User: The target is a bacterial ribonuclease H: MGKNLKEVVIYTDGSCLGNPGPGGYGAILMYTDSKGEVHKKELSDKAKETTNNRMELMAAIASLQELKFPCKVTLYSDSQYLCRAYNENWIYGWIKKGFKDVKNPDLWQRLIELTSIHEMTFVWVKGHAENEYNELCDKLARNMAKEAMCELEKELTGEGVD

The starting design is an 89-residue minibinder: QESFSDEVPTDEEWAAYHLRGASTALREIRENIRGAEEAIRWHHDHPGASPSPGGNAADEFLETLRGYLNAIRFYADIFLRAIRRYIAI

This is the structural model for those sequences.
């Protein structure tokens, strides 16, 4: 790929309050411009019925959808499910078997489409790492999961259904 | 100063983005066609041989070709989606 691609750093995290159950994800995108200034963007969203692995994938998908040009991307995640799939070449095997018996094939196919445009490096980080951005992503994800739970509780009590 | 997609991309920027996706998909298709051709040559050059212990040579050959065809189909779908997005600009 081109060596003149913009360099972007992405931190992601997913959370779920039951597995399956209400969940959320958080992500932070960072770019350092030619003047040395750091630009950041936070993303988060929720889902009422999901899994931890689906939220980890959704965080990566949402982040890459924000990029309007091919980029050189370093993505940090504490998800071995996400990182090993790319770093240990599981994806090629899944494609070759037509995603037979692969979990979350809808999200994997979308993620593979997005990553094919960019120069990707996936870096696994241990959970509860010392990095402030991993911590912020975890907080964003947990807050979104709590919001999803609150919406479910509202639906069960009928307060939002007049 | 904004390096992310806070601004709406121009039609030319969107076109380049989707065409890069289409180009990458075509490269993957070509690689898998090449892989299928190599598998055919290997099978022809090693009649009755099975690369797996206890395997059936004909079944393994067909499964290998099915794998390459699955990959070609997958990337053909990506290619068409990229082209449709490009046309829609």
């Amino acid at each position: 790929m081109g060596k003149n691609l913009k360099e972007v750093v992405i931190y992601t995290d997913g959370s779920c309050l039951g597995n399956p159950g209400p969940g959320g994800y958080g992500a932070i995108l960072m770019y350092t411009d030619s003047k040395g200034e750091v630009h950041k963007k936070e993303l988060s969203d929720k889902a009422k019925e999901t899994t931890n692995n689906r939220m980890e994938l959704m965080a990566a998908i949402a982040s890459l959808q924000e990029l309007k040009f091919p980029c050189k991307v370093t993505l940090y995640s504490d998800s071995q499910y996400l990182c090993r799939a790319y770093n240990e070449n599981w994806i090629y095997g899944w494609i070759k078997k037509g995603f037979k018996d692969v979990k979350n094939p809808d999200l994997w196919q979308r993620l593979i489409e997005l990553t094919s445009i960019h120069e990707m490096t996936f870096v696994w980080v241990k959970g509860h790492a010392e990095n402030e951005y991993n911590e912020l992503c975890d907080k964003l994800a947990r807050n979104m999961a709590k919001e999803a739970m609150c919406e479910l509780e509202k639906e069960l009590t009928g307060e939002g259904v007049d | 100063q904004e390096s992310f997609s806070d601004e709406v991309p121009t039609d030319e920027e969107w076109a380049a983005y989707h065409l890069r996706g289409a180009s990458t998909a075509l490269r993957e298709i070509r690689e898998n066609i090449r892989g299928a051709e190599e598998a055919i040559r290997w099978h022809h050059d090693h009649p009755g041989a099975s690369p797996s212990p206890g395997g059936n040579a004909a079944d393994e050959f067909l499964e290998t070709l099915r794998g390459y065809l699955n990959a070609i189909r997958f990337y053909a779908d990506i290619f068409l989606r990229a082209i449709r997005r490009y046309i829609a600009i």

Where does it sit?

Expert: All structures and binding effects here are computed predictions, not measurements. The binder's N-terminal loop lies against target strand residues around Tyr31 and the loop containing Lys68. Its first helix meets target Phe69, Pro70, Ser116 and Ile117, while its second covers target Ile95, Phe99 and Ile112 and forms salt bridges with Glu113.

User: Binder Arg66, in the second helix, only grazes target Lys96. Quick sanity check on Arg66Leu: gain, loss, or wash?

Expert: A predicted wash, so the starting design stays. Leucine also just grazes Lys96, suggesting that this position contributes little.

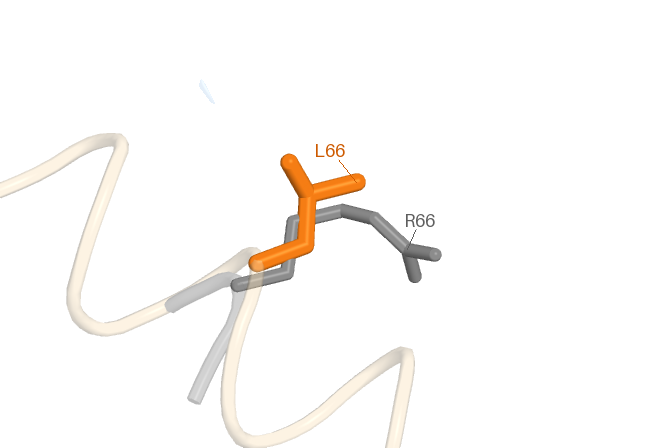
Arg66Leu, with no target residue close enough to draw; close-ups show the old side chain in gray, the new in orange and target residues in blue. Only one of the repeated predictions is pictured each time, with dashes for its possible hydrogen bonds; the text counts only contacts that most of the models share.

User: Binder Phe4, in the loop, nestles among target residues including Leu29, Tyr31, His39 and Lys41. Does Phe4Asn improve recognition of the target?

Expert: No, predicted recognition worsens. Asparagine makes no lasting contact, probably because a small polar group cannot replace the ring's broad nonpolar surface.

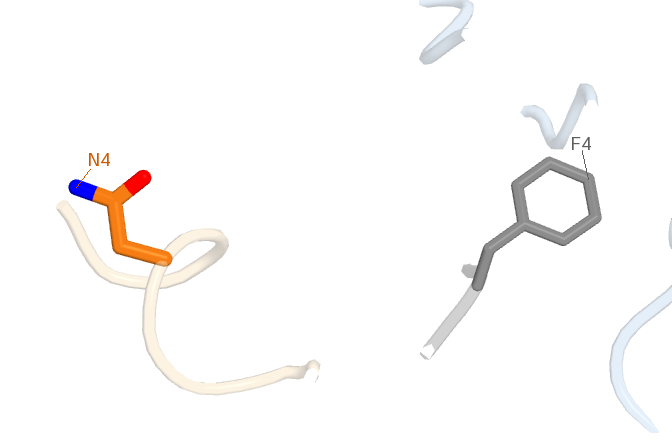
Phe4Asn, with the old binder laid onto the new pose and no target residue near enough to show.

User: Binder Tyr17, in the first helix, rests against target Lys68, Phe69, Pro70 and Ile117. What is the net effect of Tyr17Phe?

Expert: A large net loss in predicted binding. Only a hydroxyl is removed, but the design cannot be placed reliably on the target, so there are no contacts to explain the loss.

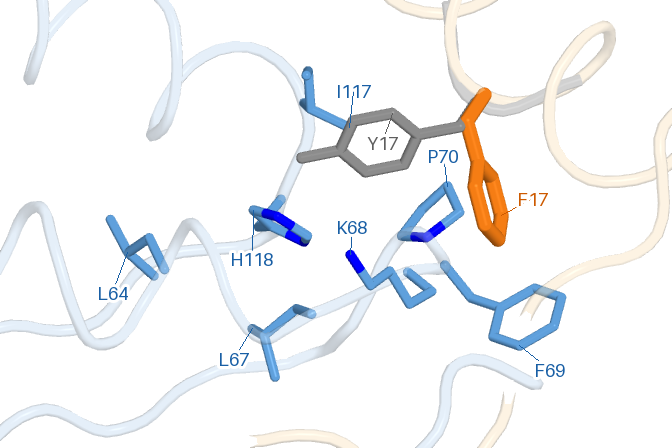
Tyr17Phe laid onto the earlier design's pose, near target Lys68, Phe69, Pro70 and Ile117.

User: Binder Ser3, in the loop, touches target Tyr31. Evaluate Ser3Pro: better binder, worse binder, or equivalent?

Expert: A far better binder, as predicted from its modelled complex, and now the best design so far. Proline contacts target Lys6, Val8, Tyr31, Phe69 and Cys71, and its backbone hydrogen-bonds to that of Lys68. Binder Glu2 gains a hydrogen bond to target His39, while binder Trp14 leaves target Lys68. The ring plausibly fills a nonpolar patch while holding the loop in a suitable shape.

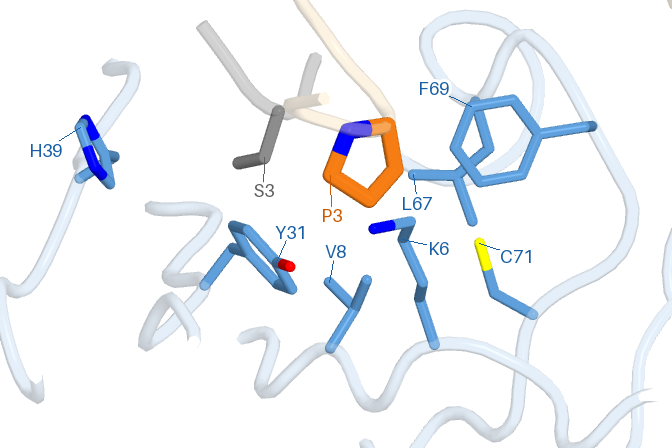
Ser3Pro among target Lys6, Val8, Tyr31, Phe69 and Cys71.

User: Binder Tyr75, in the second helix, leans on target Ile95. Quick check on Tyr75Trp: gain, loss, or wash?

Expert: A predicted gain, carried forward with Pro3. Tryptophan keeps Ile95 and also reaches target Ile112 and Ser116, so its larger ring probably covers more of this helical surface. Binder Ser5 and Glu7 also gain hydrogen bonds to target Lys68.

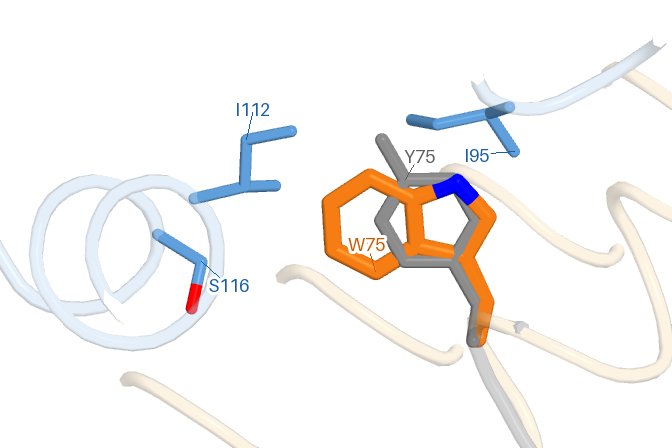
Tyr75Trp with target Ile95, Ile112 and Ser116.

User: Binder Phe4 still lies across the target strands, from Leu29 and Tyr31 to Lys41. Does Phe4Asp improve recognition?

Expert: No, modelled recognition worsens. Aspartate touches only target Lys41, with a hydrogen bond through its own backbone. As with asparagine, the likely cost is the lost aromatic packing, and binder Asp6 now sits near the like charge of target Glu66.

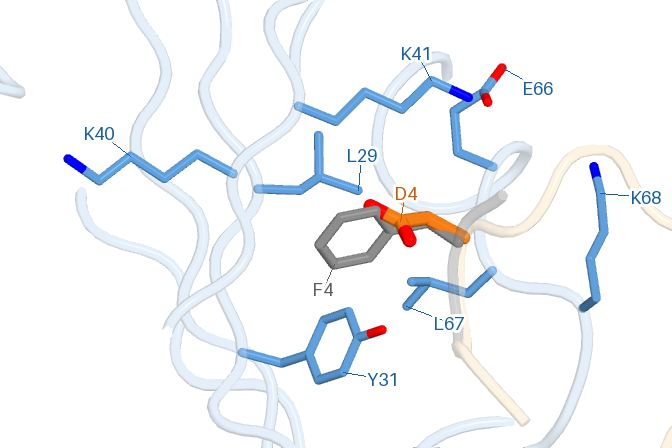
Phe4Asp near target Leu29, Tyr31, Lys41 and Glu66.

User: In the binder's first helix, Tyr17 contacts target Phe69, Pro70 and Ile117, and Gly21 skims target Ser116 and Ile117. What is the net effect of Tyr17Arg with Gly21Phe?

Expert: No net effect is predicted, so neither is kept. Arginine hydrogen-bonds to the backbone of target Gln65 and Leu67, while phenylalanine lies against target Glu113, Leu114 and Ile117. New contacts may offset lost ones, but the substitutions cannot be judged separately.

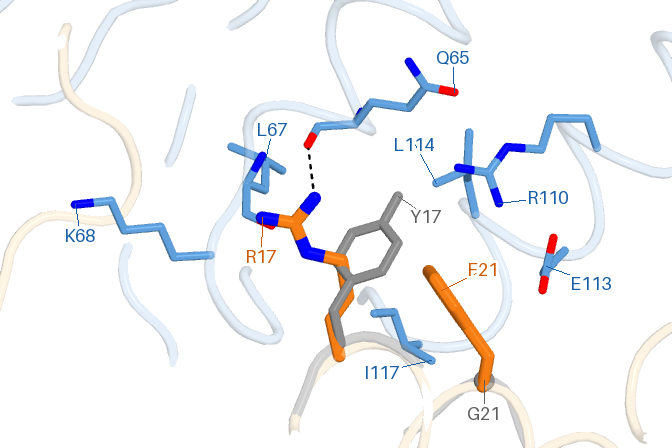
Tyr17Arg and Gly21Phe, with the old binder laid onto the new pose, near target Gln65, Leu67, Glu113, Leu114 and Ile117.

User: Binder Tyr17 has those same partners, and Phe74, in the second helix, meets target Ile95, Phe99, Gln109 and Ile112. Evaluate Tyr17Phe with Phe74Tyr: better, worse, or equivalent?

Expert: A far worse binder in the predictions. Both rings keep their partners, and Phe17 adds target His118, so the contacts offer little explanation. Tyr17Phe also fares badly alone and may be responsible, leaving the effect of Phe74Tyr unknown.

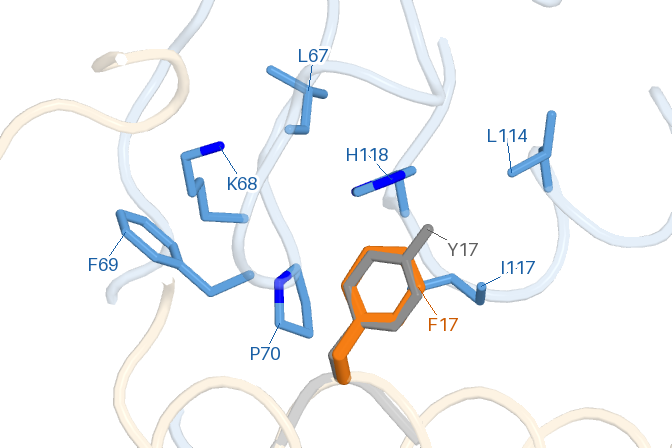
Tyr17Phe beside target Phe69, Pro70, Ile117 and His118.

User: Binder Ala16, in the first helix, brushes target Pro70. Is Ala16Leu a gain, loss, or wash?

Expert: A computed wash. Leucine only skims target Met1 and Pro70, apparently burying too little surface to matter.

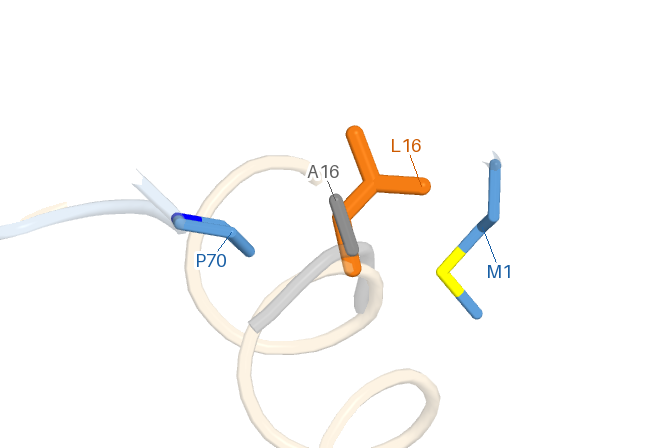
Ala16Leu with target Met1 and Pro70.

User: Binder Pro3 contacts target Val8, Tyr31 and Phe69 and hydrogen-bonds to the Lys68 backbone. Does Pro3Leu improve recognition?

Expert: No, recognition is predicted to worsen. Leucine touches target Tyr31, Phe69 and Cys71, but the backbone bond disappears, and binder Glu2 loses target Tyr31 and His39. Nonpolar bulk seems insufficient without proline's constrained backbone.

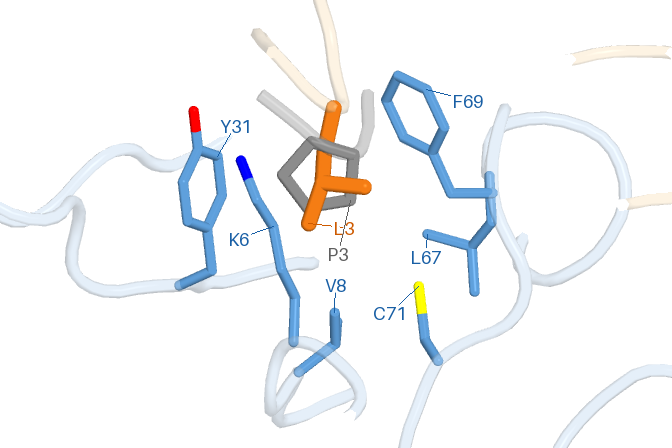
Pro3Leu among target Val8, Tyr31, Phe69 and Cys71.

User: The binder's own Val8, in the loop, has no stable target contact. What is the net effect of Val8Gln?

Expert: No net effect on computed binding. Glutamine merely brushes target Lys68 and probably stays mostly in solvent.

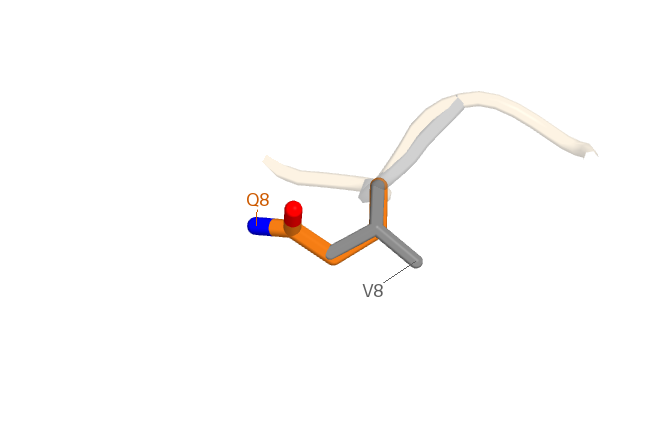
Binder Val8Gln, with no target residue close enough to draw.

User: Next to that free valine, binder Pro9 rests on target Lys68. Evaluate Val8Leu with Pro9Thr: better, worse, or equivalent?

Expert: Predicted to be equivalent. Leucine hardly reaches Lys68 and threonine takes over proline's contact, leaving the interface much the same.

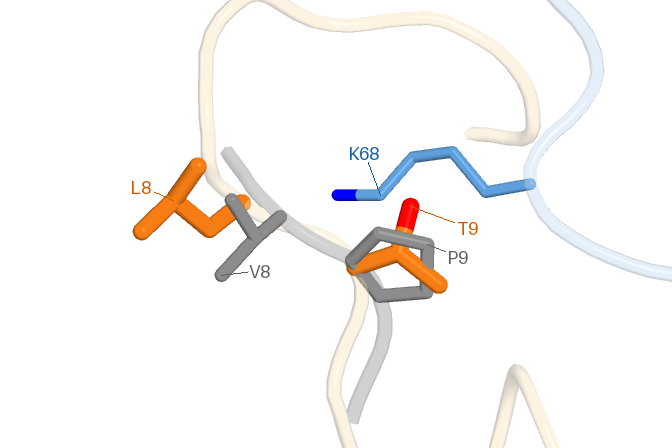
Val8Leu and Pro9Thr beside target Lys68.

User: Binder Pro3 still meets target Val8, Tyr31, Phe69 and the Lys68 backbone. Quick check on Pro3Ile: gain, loss, or wash?

Expert: A predicted loss. Isoleucine contacts target Lys6, Val8 and Tyr31 but gives up Phe69 and the backbone hydrogen bond. Serine and leucine lack that bond too, supporting the idea that proline shapes the loop to make it.

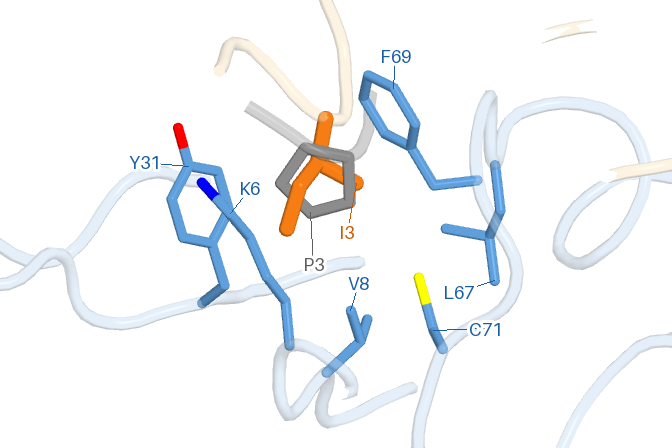
Pro3Ile among target Lys6, Val8, Tyr31 and Phe69.

User: Binder Leu19, in the first helix, makes no persistent target contact. Does Leu19Val improve recognition?

Expert: No; predicted recognition is unaffected. Valine also stays off the target. Shifts elsewhere, including a salt bridge from binder Glu13 to target Lys68, bring no overall advantage.

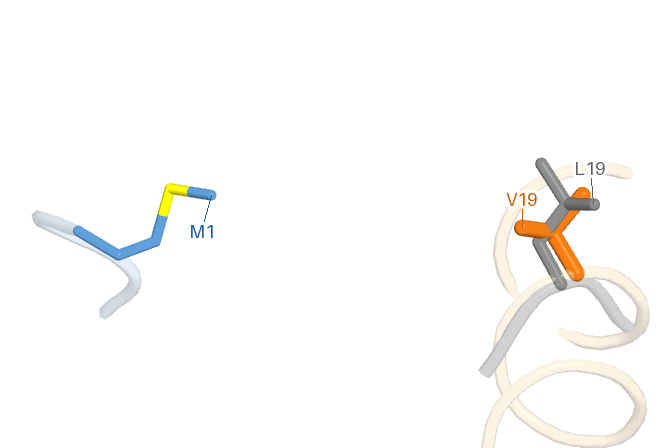
Leu19Val near target Met1.

User: Binder Glu7, in the loop, hydrogen-bonds through its backbone to target Lys68. What is the net effect of Glu7Lys?

Expert: No net change in expected binding. The lysine only grazes Lys68, and binder Ser5 loses its hydrogen bond there too. Neither these bonds nor the charge at position 7 appears decisive.

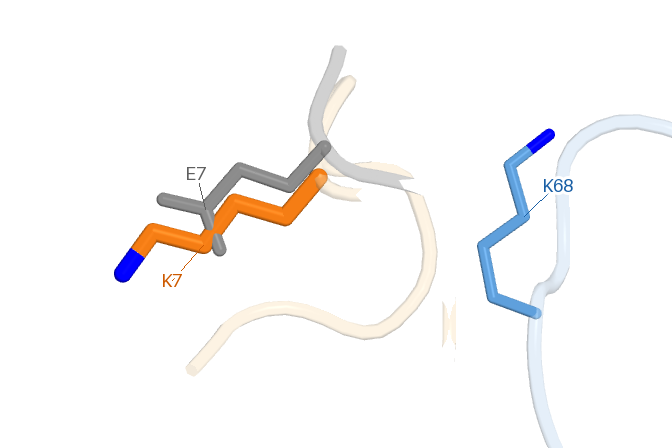
Glu7Lys beside target Lys68.

User: Binder Val8 remains without a steady partner, and Pro9 lies against target Lys68. Evaluate Val8Pro with Pro9Ser: better, worse, or equivalent?

Expert: A better binder by prediction, so both join Pro3 and Trp75 in the best design so far. Pro8 just brushes target Lys68, while Ser9 rests against it and hydrogen-bonds to its backbone. Binder Glu2 loses target His39, and binder Phe4 loses target Leu67. Shifting the proline may position the serine for its bond, but neither substitution can take the credit alone.

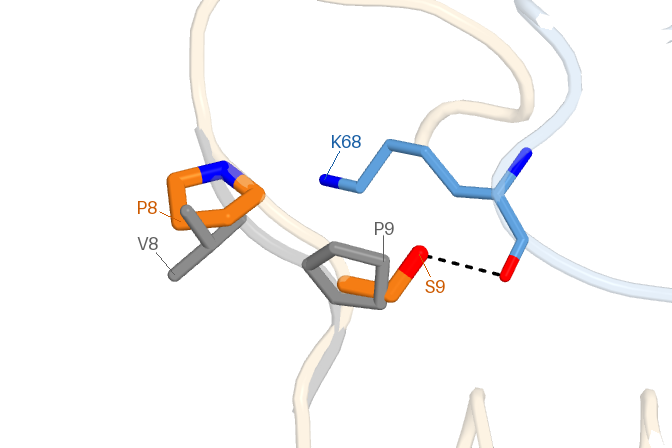
Val8Pro and Pro9Ser beside target Lys68.

User: Binder Tyr17 still sits against target Phe69, Pro70 and Ile117. Is Tyr17Ser a gain, loss, or wash?

Expert: A modelled wash, so tyrosine stays. Serine scarcely reaches that patch, but binder Glu13, Ala16 and Arg20 gain contacts with target Lys68, Pro70 and His118, respectively, which may compensate. Tyrosine thus looks replaceable here, and phenylalanine's poor showing remains unexplained.

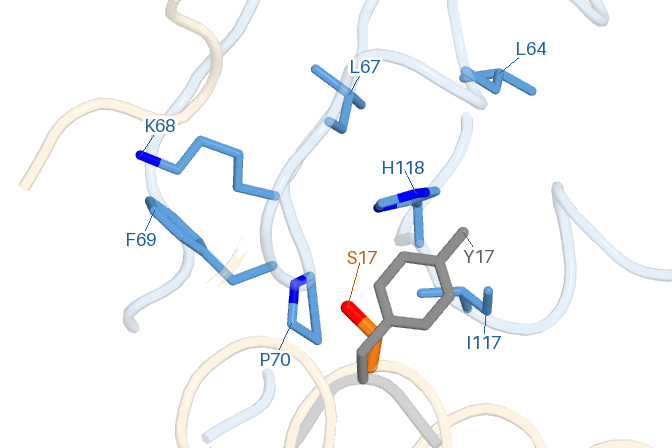
Tyr17Ser near target Lys68, Phe69, Pro70 and Ile117.

User: Binder Trp14, in the first helix, now has no consistent target contact. Does Trp14Arg improve recognition?

Expert: No; computed recognition is about the same. Arginine only skims target Lys68, suggesting a peripheral position. Binder Ser9 and Arg20 lose their hydrogen bonds to the target backbone without evident cost.

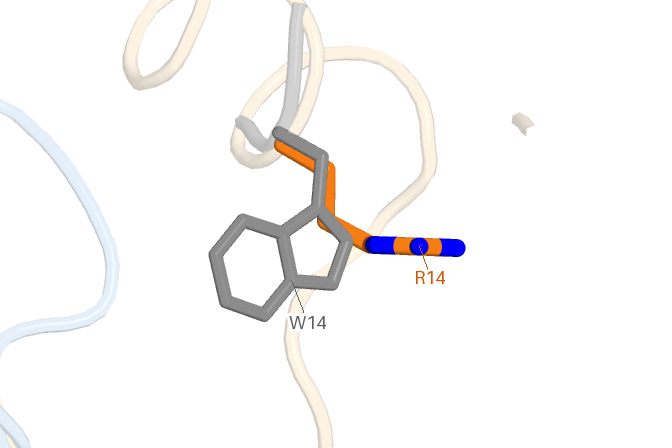
Trp14Arg, with no target residue near enough to show.

User: Which design is best overall?

Expert: The one carrying Ser3Pro, Val8Pro, Pro9Ser and Tyr75Trp: QEPFSDEPSTDEEWAAYHLRGASTALREIRENIRGAEEAIRWHHDHPGASPSPGGNAADEFLETLRGYLNAIRFWADIFLRAIRRYIAI

It is predicted to bind far better than the start, and its interface is modelled with confidence.

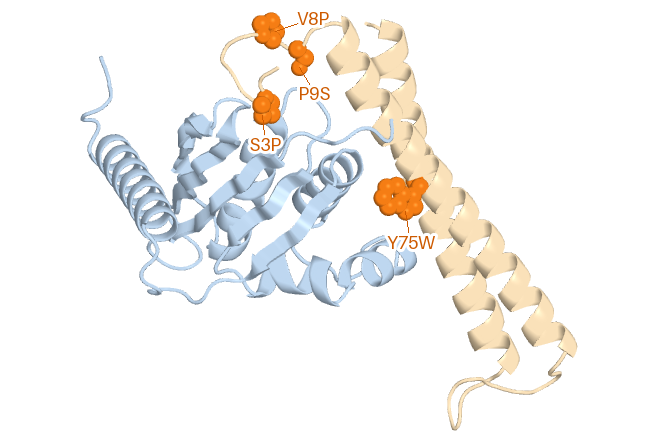
The whole final complex, with the target pale blue, the binder pale orange and side chains that differ from the start as orange spheres.

User: What does this target want from a binder?

Expert: The predictions favor a well-shaped binder loop, with proline at 3 against target Tyr31 and Phe69, and phenylalanine at 4 spread across the target strands. They also favor binder Pro8 and Ser9 as a pair, with the serine bonding to the backbone of target Lys68. At binder position 75, they prefer tryptophan, whose large ring spans target Ile95, Ile112 and Ser116.

Binder Phe74 covers the neighboring nonpolar patch, and Arg81 and Arg85 pair with target Glu113, though no design isolates their contributions. Tyrosine is a reasonable choice at binder position 17, where serine is also tolerated.

The predictions argue against leucine, isoleucine or serine at binder position 3, small polar or acidic residues at 4, and phenylalanine at 17. The substitutions at peripheral binder positions 7, 14, 16, 19 and 66 make little difference to predicted binding.